# Substitutions in a minibinder against a bacterial DUF2132 protein

The starting design is an 84-residue minibinder that lays its β-strands against a bacterial DUF2132 domain-containing protein. All structures and binding effects described here are computed; none is measured.

Target sequence: MRVQSLNGVTLESLLTRLVDHYGWHELGRRIDINCFRSDPSVKSSLKFLRRTPWARAEVEALFLETEFPG

Starting binder sequence: MEIEAFQFNDPYPDPYYGDSIVFLIKEKGKVGGILYYDKKEKVYHFYFKAKKFSKEERKEYFKVLKEIVEELLKGKKVIYHILQ

Here is the predicted structure of the unmutated complex.
């Protein structure tokens, strides 16, 4: 099994794309973390995700599962 | 069955946690598991995301993913969890 490294994809960029695609309400429905539902912002969410590896991994998983329009 | 593994290059700023590896099950378009390293306890944690799979799929996918994780991490301590 070869592990692919996603160089150049920052957590901020992938979160921003997810918020643009889903909106905060749908994002909070898909990922059960409070910062997506209570006064959500990219800044506050990044702060939490950088400290919380399981939550970051959930966000990264959703990014990989999402089919973004071309 | 085709499984892709991805490691993001923006590691956690927290000194206690290392990189995460996310395993995508291509035929389902769904993540099957998440592997990350606990630097403090020096042990890997693998979380199998079971909720969206049938009982038969859970058995097959967990078996395959566990084999992959064990090959990647030969000789290293791994704790397995099932998320439902």
């Amino acid at each position: 099994m070869r592990v692919q490294s996603l160089n150049g994809v920052t957590l901020e960029s992938l979160l921003t794309r997810l918020v643009d695609h889903y909106g905060w309400h749908e994002l909070g429905r898909r990922i059960d973390i409070n910062c997506f539902r209570s006064d959500p912002s990219v800044k506050s969410s990044l702060k939490f995700l950088r400290r919380t590896p399981w939550a970051r991994a959930e966000v990264e998983a959703l990014f990989l599962e999402t089919e973004f329009p071309g | 069955m085709e499984i892709e593994a991805f490691q993001f290059n923006d590691p956690y700023p927290d000194p206690y946690y290392g990189d995460s590896i996310v395993f995508l099950i291509k035929e389902k378009g769904k993540v099957g598991g998440i592997l990350y390293y606990d630097k403090k306890e020096k042990v890997y944690h693998f979380y199998f995301k079971a909720k969206k799979f049938s009982k038969e799929e859970r058995k097959e996918y967990f078996k395959v993913l566990k084999e992959i994780v064990e090959e990647l991490l030969k000789g290293k301590k791994v704790i397995y969890h099932i998320l439902q």

The binder's first strand runs alongside the target's N-terminal loop, making backbone hydrogen bonds with target Gln4 and Leu6. From this strand, binder Phe8 reaches toward target Leu6, Leu14, Glu60, Phe63 and Leu64. Other strands cover the target's helical stretch from Pro53 to Glu65, where binder Ser20 hydrogen-bonds to Glu60 and binder Ile34 rests on Ala57.

## Asn9 to Arg

Changing binder Asn9 to Arg probably makes no difference to binding. In the loop after the first strand, asparagine hydrogen-bonds to target Asn7, whereas arginine only grazes target Ser5, Asn7 and Val9. That bond appears dispensable, and the starting sequence remains the working design.

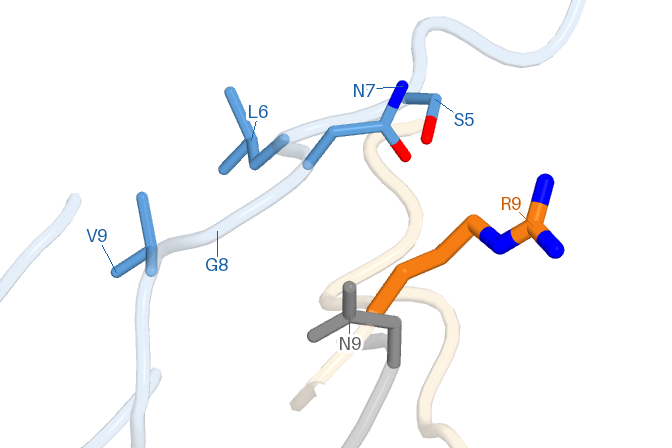
Binder Asn9 to Arg beside target Ser5 through Val9, with the old side chain gray, the new one orange and target residues blue. Throughout, dashed lines are the polar contacts of just the one model drawn; the text counts only contacts that most of the models share.

## Asn9 to Arg, Lys49 to Leu and Lys52 to Arg

With Asn9 to Arg, Lys49 to Leu and Lys52 to Arg together, predicted binding improves over the working design. Position 49, on the fourth strand, gives up its salt bridge to target Glu58. Loop residue 52, previously without a steady partner, now bridges to target Glu58 and Glu65. Binder Tyr12, Tyr47 and Leu83 also settle against target Arg50, Pro53 and Trp54, respectively. The gain belongs to the set, and all three substitutions are carried forward.

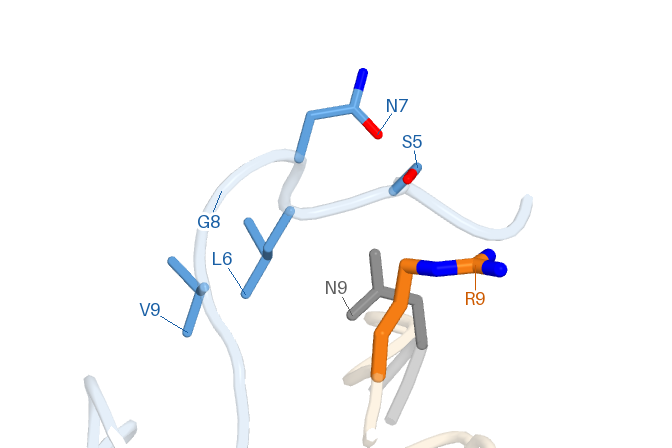
Binder Asn9 to Arg near target Ser5, Leu6, Asn7, Gly8 and Val9.

## Leu83 to Asp

Once Leu83 is changed to Asp, the binder is expected to hold the target more loosely. Leucine on the fifth strand lies against target Trp54, while aspartate finds no lasting contact. A short, charged side chain is probably a poor partner for the aromatic ring. Leu83 stays.

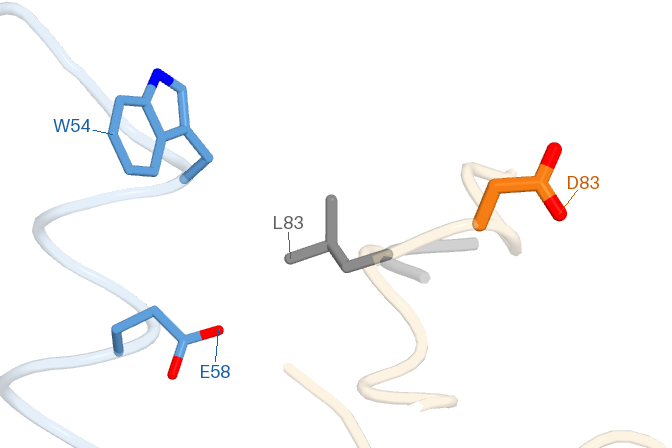
Binder Leu83 to Asp with target Trp54 and Glu58.

## Ile34 to Val

Ile34 to Val is predicted to improve binding greatly. Both side chains sit on target Ala57 from the third strand, and binder Gln7 loses its backbone bond to target Leu6, so the contacts do not explain the gain. Valine, one carbon smaller, may let the sheet rest more comfortably on the helix. Val34 joins the working design.

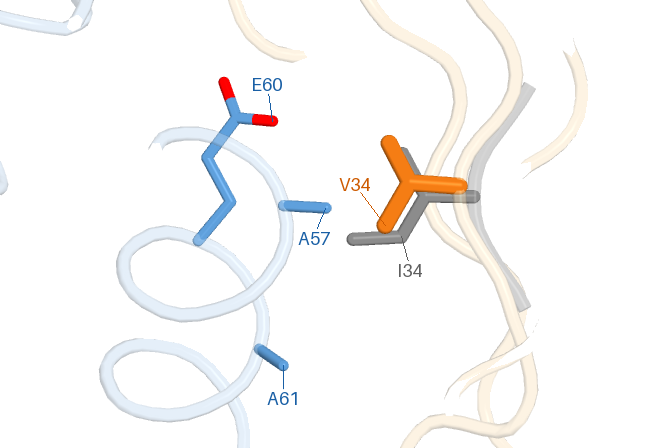
Binder Ile34 to Val facing target Ala57, Glu60 and Ala61.

## Ile3 to Leu, Leu49 to Phe and Ile68 to Tyr

With Ile3 to Leu, Leu49 to Phe and Ile68 to Tyr, modelled binding deteriorates sharply. Binder positions 3 and 68 still touch target Met1, and the tyrosine adds a hydrogen bond to its backbone. Phe49 presses on target Ala57, Glu58 and Ala61, which leucine only skimmed. Meanwhile, binder Arg9 loses its backbone bond to target Leu11, and binder Asp10 its packing against target Arg50. The added bulk may shift the binder at that loop's expense. None is kept.

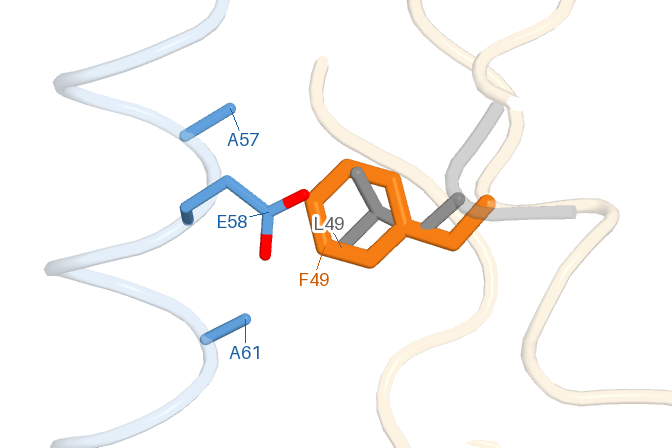
Binder Leu49 to Phe opposite target Ala57, Glu58 and Ala61.

## Phe8 to Trp, Asp10 to Leu and Lys30 to Met

Once Phe8 to Trp, Asp10 to Leu and Lys30 to Met are in place, the predicted grip is much looser. Trp8 keeps most of phenylalanine's partners but leaves target Leu64. Leu10 cannot replace aspartate's salt bridge to target Arg50, and binder position 30 hardly reaches target Glu65 either way. The lost charge pair and the larger ring are both plausible causes, and the variant is set aside.

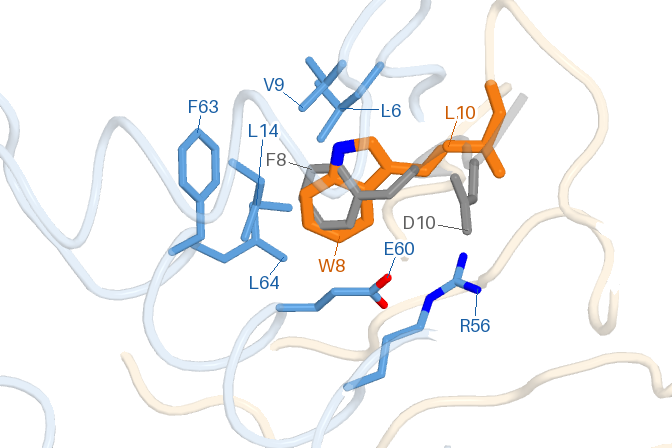
Binder Phe8 to Trp and Asp10 to Leu among target Leu6, Val9, Leu14, Arg56, Glu60, Phe63 and Leu64.

## Tyr12 to Trp

Tyr12 to Trp probably leaves binding unchanged. Either ring lies against target Arg50 from this binder loop, suggesting that both offer the flat face that suits arginine's guanidinium group. The working design keeps Tyr12.

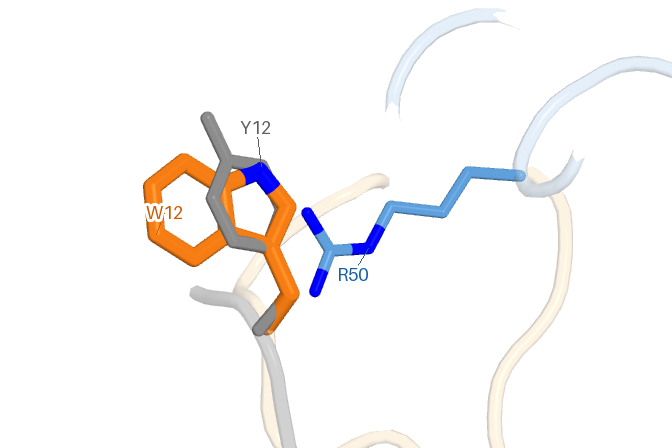
Binder Tyr12 to Trp next to target Arg50.

## Phe8 to Leu

With Phe8 to Leu, computed binding improves over the working design. Leucine retains target Leu6, Val9, Glu60 and Leu64 but no longer reaches Leu14 or Phe63. Backbone hydrogen bonds form from binder Gln7 to target Leu6 and from binder Arg9 to target Val9. A smaller hydrophobic side chain may let the two backbones pair more closely. Leu8 is carried forward.

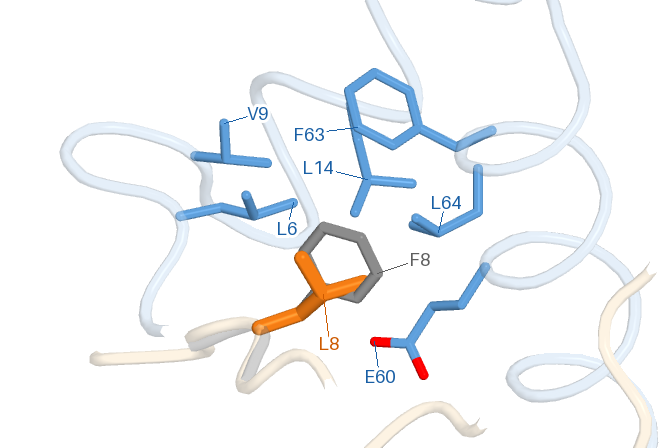
Binder Phe8 to Leu amid target Leu6, Val9, Leu14, Glu60, Phe63 and Leu64.

## Tyr12 to Glu

After the change of Tyr12 to Glu, the binder is predicted to bind more loosely. Glutamate could in principle pair with target Arg50, but it makes no steady contact, and tyrosine's packing is lost. Binder Arg9 and Asp10 also lose contacts with target Leu11. Given the tryptophan result, a ring seems more useful here than an opposite charge. Tyr12 stays.

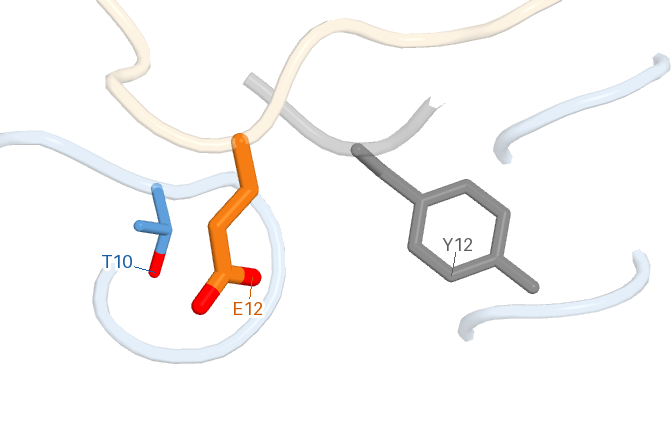
Binder Tyr12 to Glu near target Thr10, with the old binder laid onto the new pose.

## Asp10 to Tyr, Asp19 to Tyr and Ile21 to Leu

Together, Asp10 to Tyr, Asp19 to Tyr and Ile21 to Leu probably impair binding. Tyr10 trades the salt bridge with target Arg50 for a hydrogen bond to target Glu60. Position 19 loses its faint touch on target Arg56, and Leu21 only brushes target Val3, where isoleucine sat snugly. Binder Arg9 also loses its backbone bonds to target Val9 and Leu11. The cost cannot be assigned to one substitution, and none is retained.

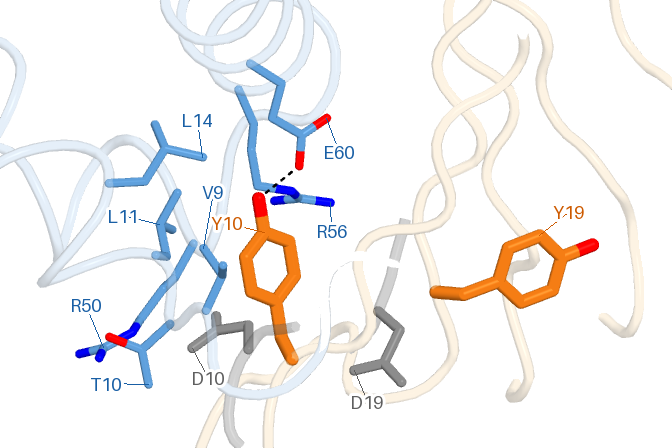
Binder Asp10 to Tyr and Asp19 to Tyr with target Val9, Thr10, Leu11, Leu14, Arg50, Arg56 and Glu60.

## Asp10 to Tyr, Gly29 to His and Leu83 to Gln

With Asp10 to Tyr, Gly29 to His and Leu83 to Gln, predicted binding falls below that of the working design. His29 hydrogen-bonds to the backbone of target Glu65, which glycine scarcely reached, and Gln83 stays on target Trp54. Tyr10 again exchanges target Arg50 for Glu60, and binder Arg9 loses the same backbone bonds. The repetition casts suspicion on Tyr10 without isolating it. The working design is unchanged.

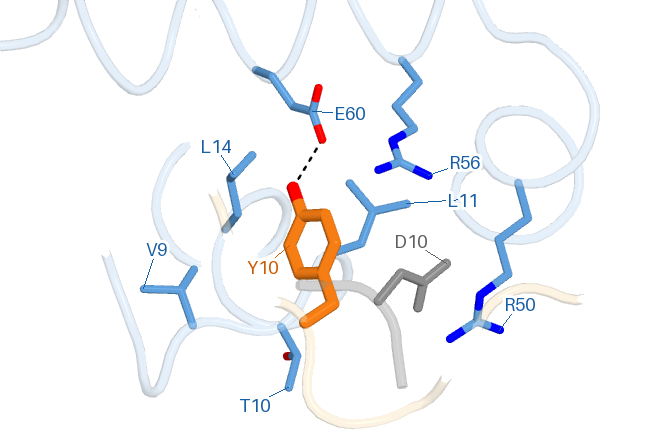
Binder Asp10 to Tyr among target Val9, Thr10, Leu11, Leu14, Arg50, Arg56 and Glu60.

## Tyr17 to Arg

Once Tyr17 is changed to Arg, a weaker hold on the target is expected. This loop position still meets target Pro53 and adds a hydrogen bond to the backbone of target Arg50, while binder Arg9 loses its bond to target Val9. Aromatic rings stack well on proline, and a positive charge may be unwelcome near the target's arginines. Tyr17 is retained.

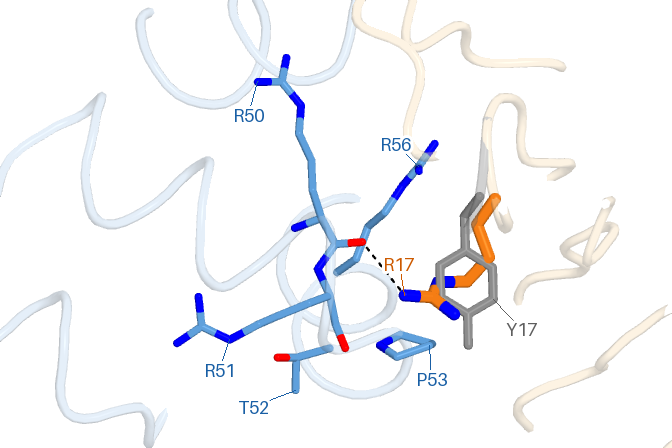
Binder Tyr17 to Arg beside target Arg50 through Pro53, and Arg56.

## Arg52 to Lys

Returning Arg52 to Lys probably has little effect on binding. Lysine keeps the salt bridge to target Glu65 and drops the one to Glu58, so the latter appears inessential in this setting. Arg52 remains in the working design.

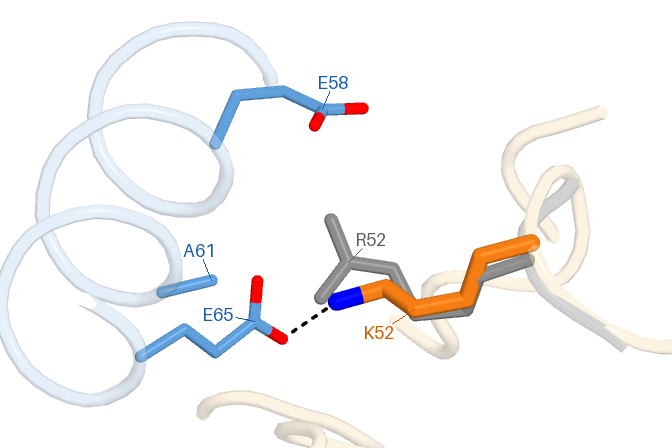
Binder Arg52 to Lys with target Glu58, Ala61 and Glu65.

## Ser20 to Tyr

With Ser20 to Tyr, modelled binding drops far below that of the working design. Serine on the second strand hydrogen-bonds to target Glu60. Tyrosine loses that bond and lies against target Pro53, Arg56 and Glu60. Binder Leu8 leaves target Leu64, and binder Arg9 unpairs from target Val9 and Leu11, suggesting that the ring wedges the surfaces apart. Ser20 stays.

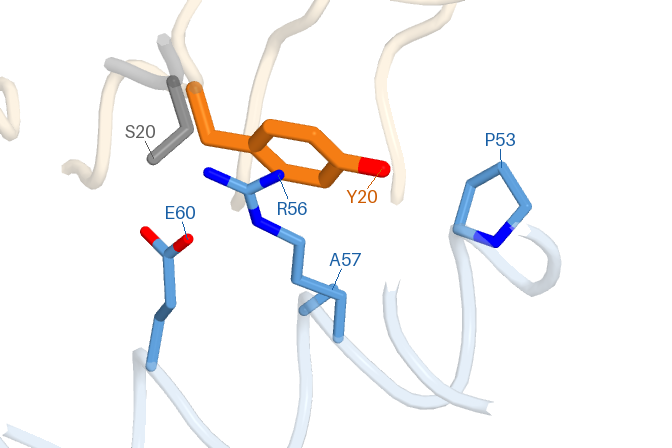
Binder Ser20 to Tyr facing target Pro53, Arg56, Ala57 and Glu60.

## Leu8 to Phe, Arg9 to Ala and Leu49 to Phe

Carrying Leu8 to Phe, Arg9 to Ala and Leu49 to Phe, the binder is predicted to bind far more loosely. Phe8 regains target Leu14 and Phe63, and Phe49 leans on target Ala57 and Ala61, but Ala9 lacks the backbone bonds to target Val9 and Leu11. Extra side-chain packing seems a poor exchange for backbone pairing, though the individual effects cannot be separated. None is kept.

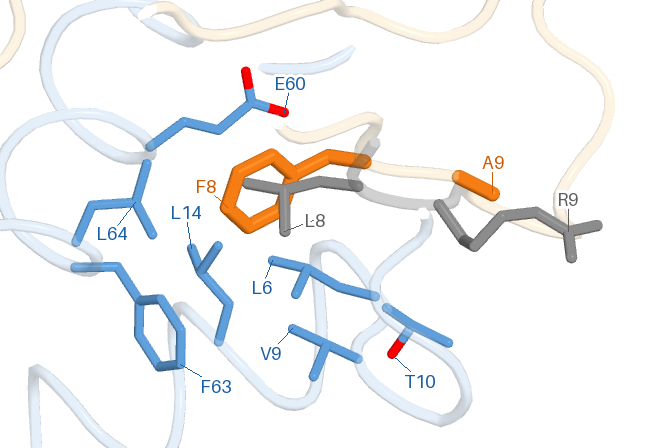
Binder Leu8 to Phe and Arg9 to Ala with target Leu6, Val9, Thr10, Leu14, Glu60, Phe63 and Leu64.

## Arg9 to Asp, Gly29 to Lys and Leu83 to Phe

Arg9 to Asp, Gly29 to Lys and Leu83 to Phe together probably impair binding severely. Lys29, like glycine, only skims target Glu65, and Phe83 remains on target Trp54. Asp9 loses the backbone bonds to target Val9 and Leu11, and neighbouring binder Asp10 no longer nestles against target Leu11 and Arg50. The disturbed loop is a likely explanation, and the variant is dropped.

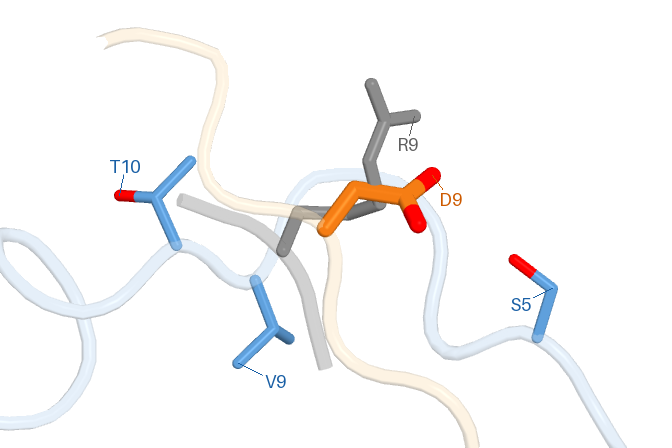
Binder Arg9 to Asp near target Ser5, Val9 and Thr10.

## Arg9 to Lys, Ile68 to Leu and Leu83 to His

With Arg9 to Lys, Ile68 to Leu and Leu83 to His, computed binding deteriorates. Binder positions 68 and 83 keep their target partners, Met1 and Trp54. Lys9 preserves the charge, yet its backbone bonds go to target Leu6, Gly8 and Val9 instead of Val9 and Leu11, and binder Asp10 loses its packing against target Leu11 and Arg50. The loop may have slid into a less favorable position. The working design stands.

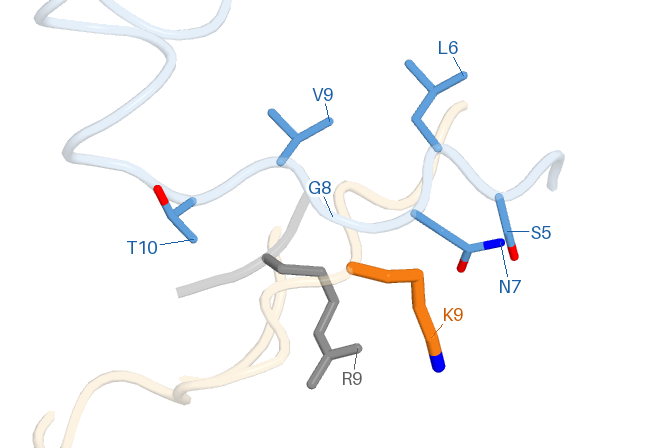
Binder Arg9 to Lys along target Ser5 through Thr10.

## Leu83 to Ile

Once Leu83 is changed to Ile, the binder is expected to bind about as before. Both side chains rest on target Trp54, which fits their similar size and hydrophobic character. Leu83 is kept.

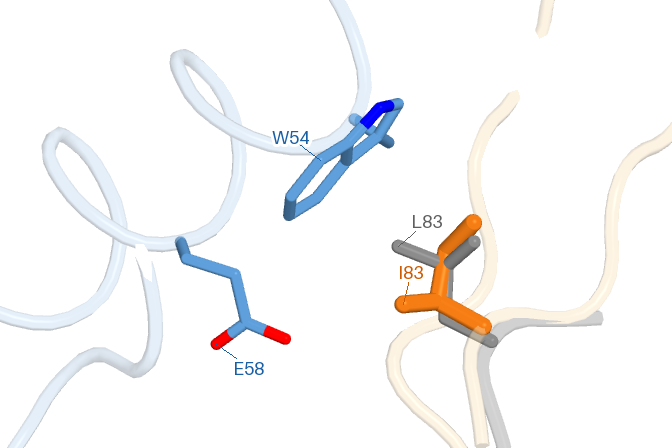
Binder Leu83 to Ile beside target Trp54 and Glu58.

## What this target wants from a binder

The best design overall carries Phe8 to Leu, Asn9 to Arg, Ile34 to Val, Lys49 to Leu and Lys52 to Arg. It is predicted to bind far better than the start, with a confidently modelled interface.

Final binder sequence: MEIEAFQLRDPYPDPYYGDSIVFLIKEKGKVGGVLYYDKKEKVYHFYFLAKRFSKEERKEYFKVLKEIVEELLKGKKVIYHILQ

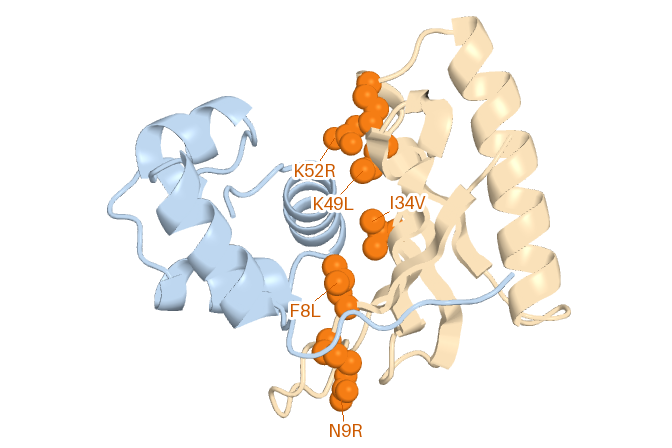
The final complex, with the target pale blue, the binder pale orange and side chains that differ from the start as orange spheres.

Along the target's N-terminal segment, the predictions favor backbone pairing through binder Ala5, Gln7 and Arg9, with hydrophobic side chains covering target Met1, Val3 and Leu6. Leucine suits binder position 8 better than phenylalanine. Target Arg50 appears to want an aromatic ring at binder position 12 and probably aspartate at 10, although Asp10 is only ever replaced alongside other residues.

Over the target's helix, the predictions favor compact side chains in the middle: binder Val34 on target Ala57 and binder Ser20 bonded to target Glu60. Around these, they favor tyrosine at binder position 17 for target Pro53 and leucine or isoleucine at 83 for target Trp54, and they accept arginine or lysine at 52 for target Glu65.

They argue against a bulky ring at binder position 20, acids at 12 or 83, and arginine at 17. Phenylalanine at 49 is suspect too, though it is tried only in combinations. Added contacts are no guarantee of better predicted binding, especially when the loop at binder positions 9 and 10 loses its hold on target Leu11 and Arg50.